# Editing a minibinder against a Pseudomonas YcgL domain-containing protein

The target is a YcgL domain-containing protein from Pseudomonas.

Target sequence: MKFKAKVYFNHQQFRALAIPEDSSLDLQPREVQQWIGPKVTEGERELDTNEQLIGFDPQRVWDDFQKKGWSGFEITSRSEGIP

Starting binder sequence: QHSSLGPNVVELDESPSARDLLLNYYKIYKKNGMDESQFNIVRLIFQRMSTRYLLRLLKAARKLAKSKKLSKEGRKFFKRIAEILEDVLEERMQ

Co-folded model of the target and the binder:
């Protein structure tokens, strides 16, 4: 299933946020706006729940849109302890 | 359940060889294409990787960008990946 999303990137905190195309960042909950912080880039993308993408899982993004109206992800490094 | 209300956390995995990771990215690129938003995600991922792994990725990307076994399109893709890696590494030197 194909759907459109607005995507925002914060390269300083390694976060990305997707929201429905008919929404805007200022309409999202304040905690979401604060979480994504100052955006670095903004774009629109058509997502397909049957496609594999790097980073985003389109099926998870779709499910998040139905459940809470936004989908975010944050990239963390795996910690093995201090060498 | 309750954790599904927050953002998704993507934990990096640096266990694959640099070549295997890059070839997997190219497989996705060939199947679905890759627009600027996908390259932004690649940059985010690289920005969280260790410097040691990034250097291995850069070496592999430069080799793939010159590979006679790849199409012109494939070499161009890996040239773009190498440029992103160079940018990320340069930012770390600040």

Nothing here is measured in an experiment: all structures and binding effects are computational predictions.

## Candidate 1: Q38R

With Q38R introduced in its second helix, the binder's predicted affinity for the target holds about steady. Q38 rests against target L53 and I54 and hydrogen-bonds to the I54 backbone. Arginine gives up I54 and forms a salt bridge with target E51, but also brings its positive charge close to target R45. These effects may cancel out. The starting binder remains the parent sequence, the design on which edits are made and against which they are judged.

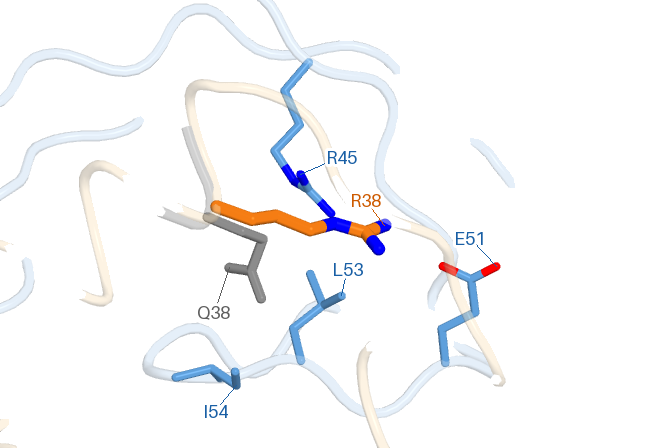
Q38R, with the old side chain in gray, the new one in orange, and target R45, E51, L53 and I54 in blue. Only one of the repeated predictions is pictured each time, with dashes for its possible hydrogen bonds; the description keeps to bonds found in a majority of the models.

## Candidate 2: S37V

Following S37V, also in the second helix, the binder is predicted to bind far more strongly. Serine only grazes target F9 and R45, whereas valine nestles against V7, F9, G43, E44 and R45 on the target's strands. Replacing a small polar group with a branched hydrophobic one probably buries this patch more completely. Elsewhere, binder D13 gains a salt bridge with target R78. S37V joins the parent sequence.

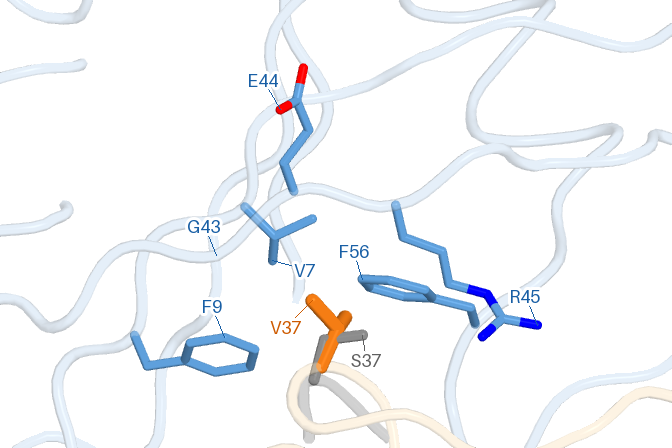
S37V with target V7, F9, G43, E44, R45 and F56.

## Candidate 3: R48V

The R48V variant roughly keeps its predicted affinity. Farther along the binder's second helix, R48 lies against target F14 and I75 and hydrogen-bonds to the I75 backbone. Valine loses that bond but still touches both residues, and adds target T76 and S77. The new contacts may offset the losses, which include binder V10's contact with target I75 and binder D13's salt bridge. The edit is not kept.

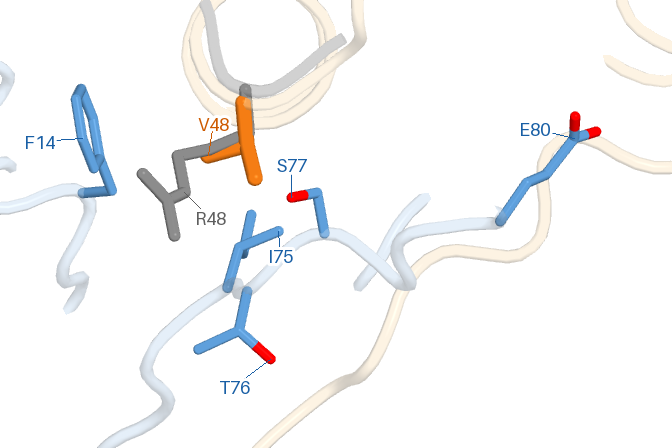
R48V with target F14, I75, T76, S77 and E80.

## Candidate 4: L44Y

Owing to L44Y, the modelled complex weakens sharply. L44, in the binder's second helix, fits among target H11, F14, R15 and I75. Tyrosine trades target R15 for F9 and hydrogen-bonds to H11, but its neighbors pay a price. Binder R43 loses its contact with target H11, binder Q47 loses its hydrogen bond to that histidine, and binder V37 leaves target G43.

The ring seems too bulky for a site that suits leucine, and new hydrogen bonds need not make up for a disturbed fit. The parent sequence retains L44.

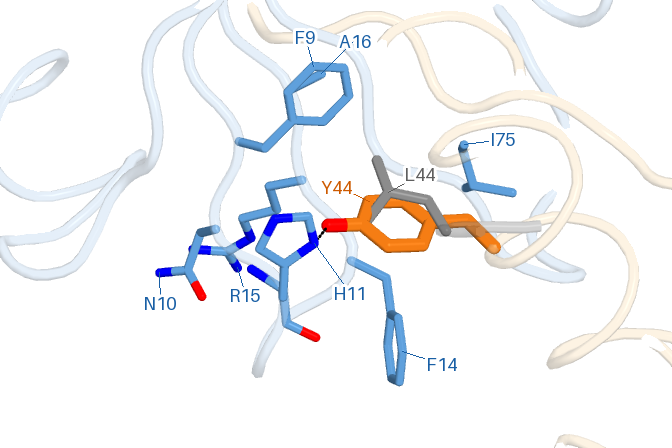
L44Y among target F9, H11, F14, R15 and I75.

## Candidate 5: P7S

With P7S introduced, computed affinity stays about level. P7 sits in the loop before the binder's strand, touching target W35 and G72. Serine replaces that packing with a hydrogen bond to target D64 and a backbone bond to G72. Binder L5 meanwhile reaches target W35 and W70, perhaps covering for the proline. Farther away, binder V37 gains target F56 and binder I41 loses target F73. The parent sequence is unchanged.

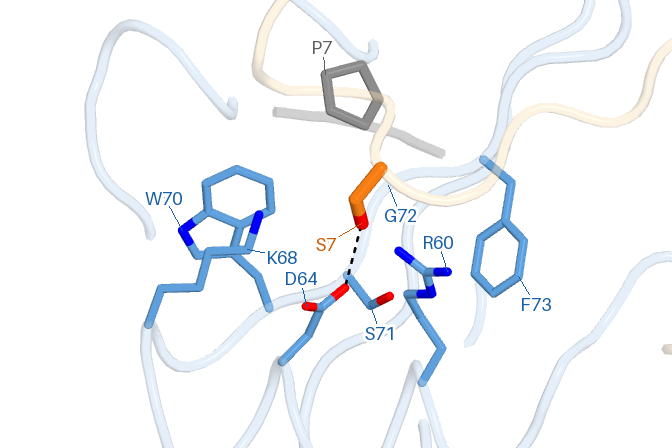
P7S near target R60, D64, K68, W70 and G72.

## Candidate 6: N8H

Following N8H, the binder is expected to bind about as strongly as before. This residue in the binder's strand pairs its backbone with target G72 and E74, and its side chain hydrogen-bonds to target R60. Histidine preserves these links and adds a bond to target D64, while losing contact with target F73 and a further bond to G72. The intact backbone pairing may explain the tolerance. N8 stays.

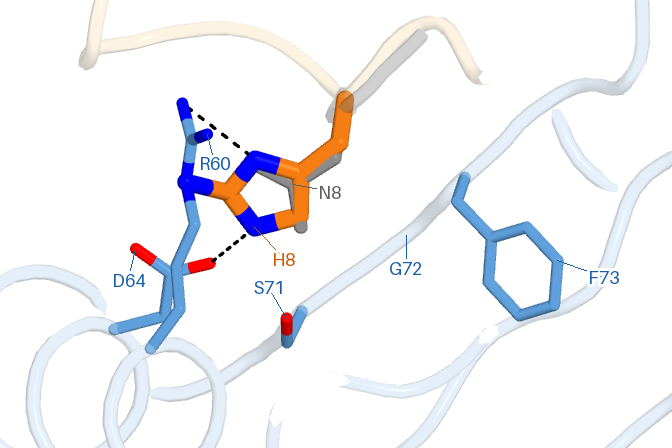
N8H with target R60, D64, S71, G72 and F73.

## Candidate 7: D35Q

The D35Q variant loses affinity in the prediction. From the loop between the binder's first and second helices, D35 forms a salt bridge with target R45. Glutamine still hydrogen-bonds to that arginine but has no negative charge to pair with it, which likely accounts for the drop. Nearby, binder Q38 also lets go of target I54, and binder V37 of target G43. The edit is set aside.

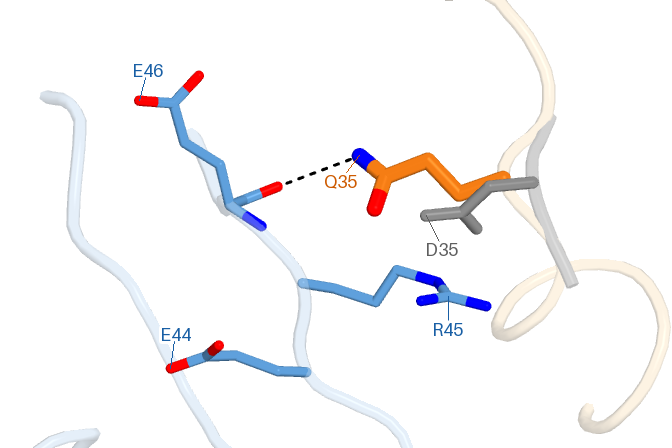
D35Q beside target E44, R45 and E46.

## Candidate 8: Y25L

Owing to Y25L, in the binder's first helix, the complex is predicted to weaken. Both side chains touch I54 in a target loop, but with leucine, binder Q38 and V42 no longer do. The larger tyrosine may help hold the binder's helices snugly around I54. Other contacts shift too, including a new salt bridge from binder E11 to target R78, without making up the difference. The parent sequence keeps Y25.

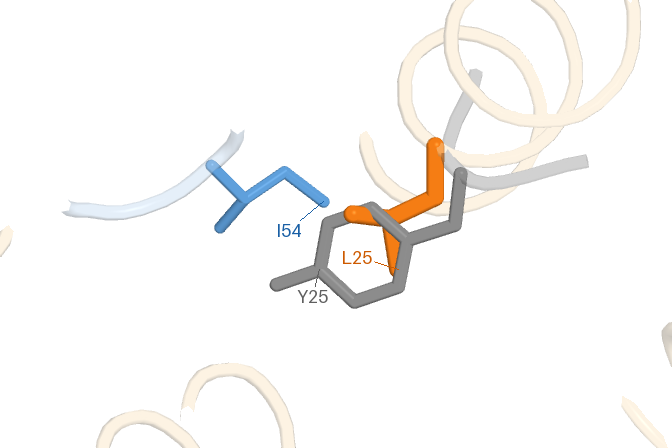
Y25L beside target I54.

## Candidate 9: L12K

With L12K introduced, predicted affinity falls. Just past the binder's strand, L12 covers target I75 and makes a backbone hydrogen bond with target T76. Lysine keeps the bond but lies against target S77 instead of I75, and binder I41 loses touch with target I54. A charged, flexible side chain is probably a poor substitute for leucine beside a hydrophobic residue. L12 is retained.

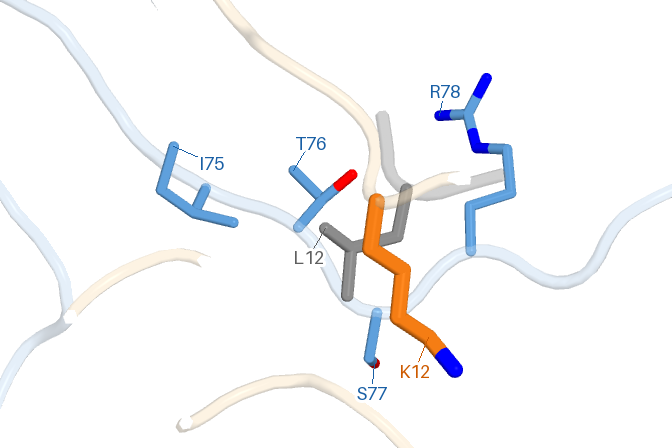
L12K with target I75, T76, S77 and R78.

## Candidate 10: P7A

Following P7A, modelled binding is about as strong as before. Alanine touches target W35 and G72, as proline does, so the ring appears dispensable here. Binder L5 gains contacts with target E31, V32 and W35, while binder G6 loses its backbone bond to target K68 and binder D13 its salt bridge to target R78. The edit is not carried forward.

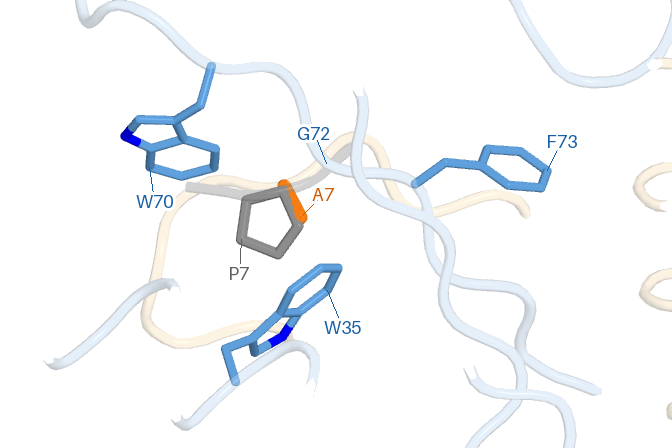
P7A with target W35, W70, G72 and F73.

## Candidate 11: Y29M

The Y29M variant gains predicted affinity. Y29, in the binder's first helix, has no lasting contact with the target, but methionine reaches target I54. Its flexible, nonpolar chain can plausibly bend toward the isoleucine where a rigid ring cannot.

Binder M34 cedes its own contact with I54, and binder D13's salt bridge is lost. In exchange, binder N32 gains a backbone hydrogen bond with target R45, and binder L12 reaches target S77. Y29M joins S37V in the parent sequence.

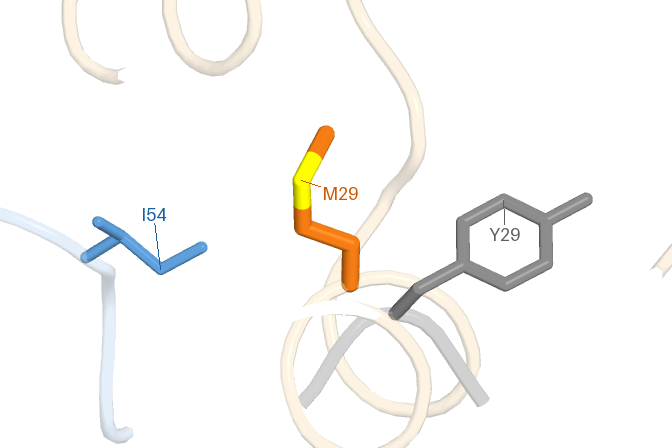
Y29M beside target I54.

## Candidate 12: H2W

With H2W, the modelled complex stays about as stable as before. H2, in the binder's N-terminal loop, makes no consistent target contact, whereas tryptophan lies against target E31, V32, W35 and W70. The contacts do not explain why this brings no clear gain, although pinning down a flexible tail may carry a cost. The parent sequence keeps H2.

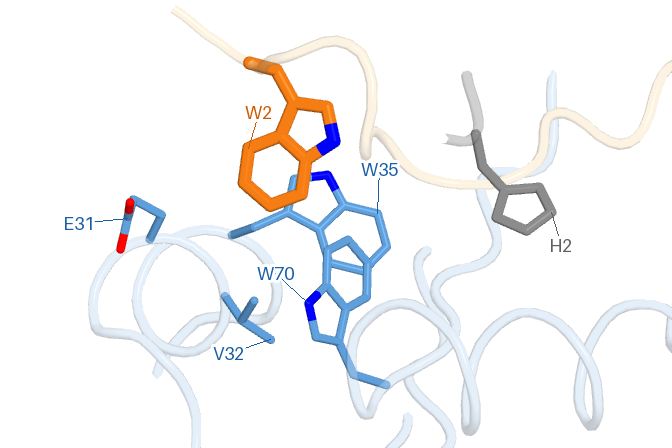
H2W with target E31, V32, W35 and W70, the old binder superimposed on the new pose.

## Candidate 13: P7W

With P7W introduced, predicted affinity hardly moves. Tryptophan touches the same target residues as proline, W35 and G72, while neighboring binder N8 loses a hydrogen bond to target S71. The much larger side chain finds no new partner from this loop, which may be why its bulk adds little. P7 remains.

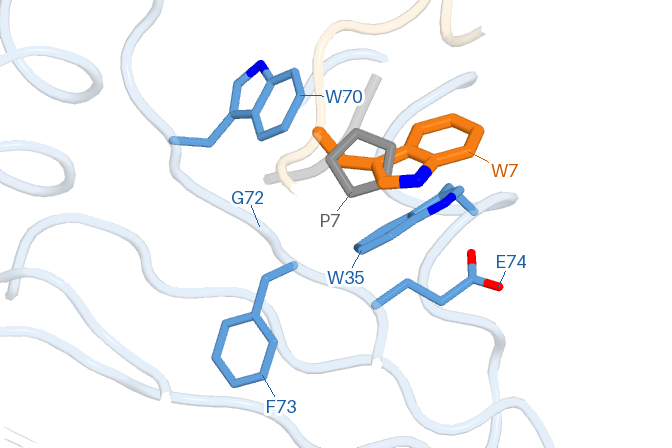
P7W with target W35, W70, G72, F73 and E74.

## Candidate 14: R48F

Following R48F, the binder is predicted to bind more weakly. In this parent sequence, R48 forms a salt bridge with target E80 as well as its bond to the target I75 backbone. Phenylalanine loses both and touches target F14, I75, T76 and S77.

Valine made those same contacts without polar bonds and was tolerated, albeit in an earlier parent sequence, so lost charge alone is an unconvincing explanation. The rigid ring may instead crowd its neighbors: binder L12 loses target S77, and binder V10, as with valine, loses target I75. R48 stays.

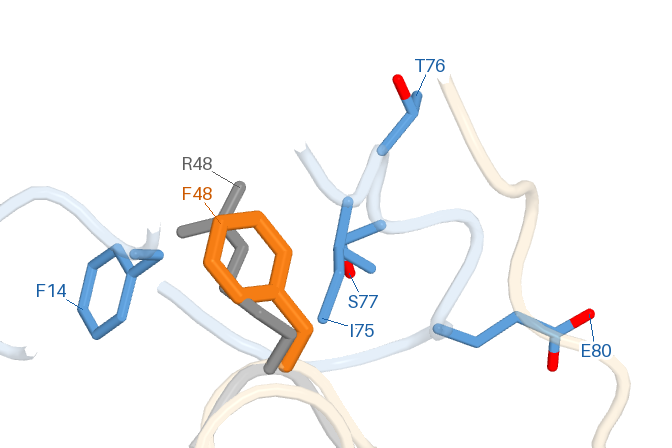
R48F with target F14, I75, T76, S77 and E80.

## Candidate 15: I45L

The I45L variant keeps roughly the same computed affinity. From the binder's second helix, either side chain touches target I75. The two are alike in size and hydrophobicity, and the site seems indifferent to where the chain branches. The parent sequence is unchanged.

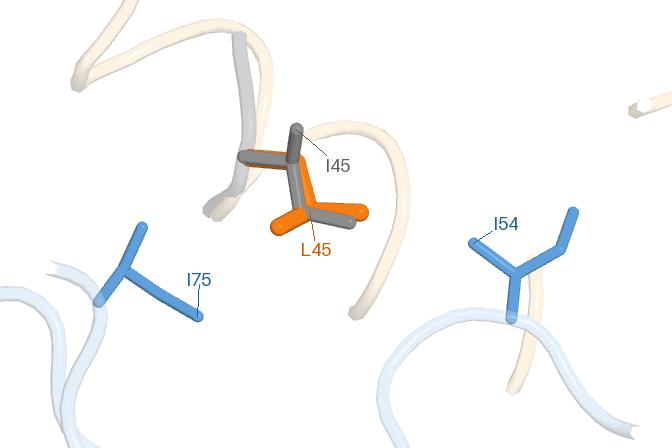
I45L with target I54 and I75.

## Candidate 16: I41M

Owing to I41M, the complex is predicted to strengthen. I41, in the binder's second helix, touches target F9, I54, F56 and F73. Methionine keeps F9 and F56, gives up I54 and F73, and adds target G55. The contacts alone do not explain the gain, but an unbranched, sulfur-containing chain may settle more comfortably against the aromatic rings and the glycine backbone. I41M joins S37V and Y29M in the parent sequence.

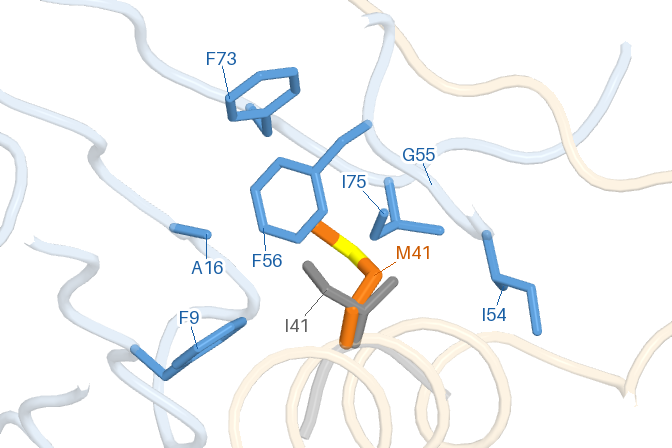
I41M among target F9, I54, G55, F56 and F73.

## Candidate 17: P7W

With P7W introduced into the parent sequence that now carries I41M, predicted affinity holds about steady. Here proline touches target W35, G72, F73 and E74. Tryptophan keeps W35 and G72 and hydrogen-bonds to E74, while binder V10 picks up target F73. This looks like an even exchange, and the edit is not kept.

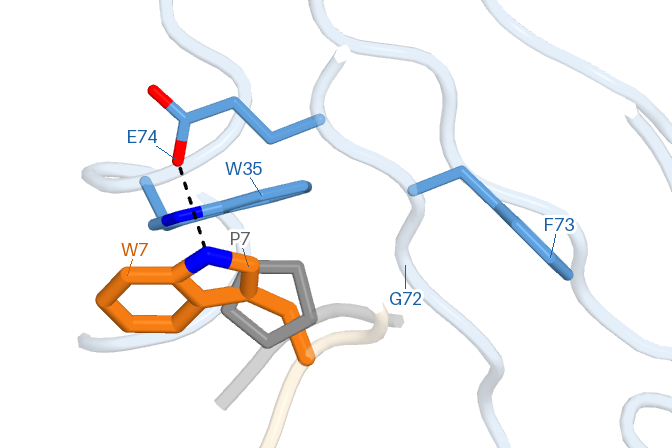
P7W with target W35, G72, F73 and E74.

## The resulting design

The best design in the series carries Y29M, S37V and I41M. It is predicted to bind far more strongly than the starting binder, and its interface is modelled with confidence.

Final binder sequence: QHSSLGPNVVELDESPSARDLLLNYYKIMKKNGMDEVQFNMVRLIFQRMSTRYLLRLLKAARKLAKSKKLSKEGRKFFKRIAEILEDVLEERMQ

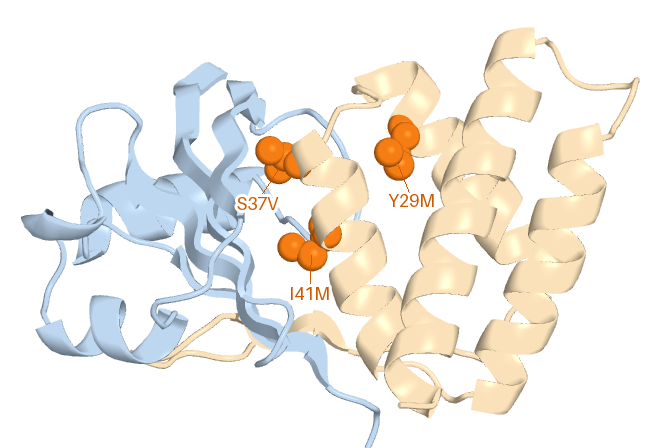
The whole final complex, with the target in pale blue, the binder in pale orange, and the side chains changed by Y29M, S37V and I41M as orange spheres.

## What this target wants from a binder

Above all, the predictions favor well-fitted hydrophobic side chains on the binder's helices. Valine at position 37 covers the patch around target V7 and F9, and methionine at 41 meets target F9, G55 and F56. Methionine at 29 and tyrosine at 25 both lie against target I54, while leucine at 44 suits the site by target H11, F14 and I75.

The favored designs also pair the binder's strand with the target backbone from G72 to T76, follow it with a leucine at binder position 12 against target I75, and keep a negative charge at binder position 35 facing target R45.

The predictions argue against tyrosine at binder position 44, phenylalanine at 48, lysine at 12, neutral glutamine at 35 and the smaller leucine at 25. The substitutions tried at binder positions 2, 7, 8, 38 and 45, like valine at 48, make little computed difference, even when they add contacts. How well a side chain fits, and whether its neighbors keep their hold, appears to matter more than how much of the target it touches.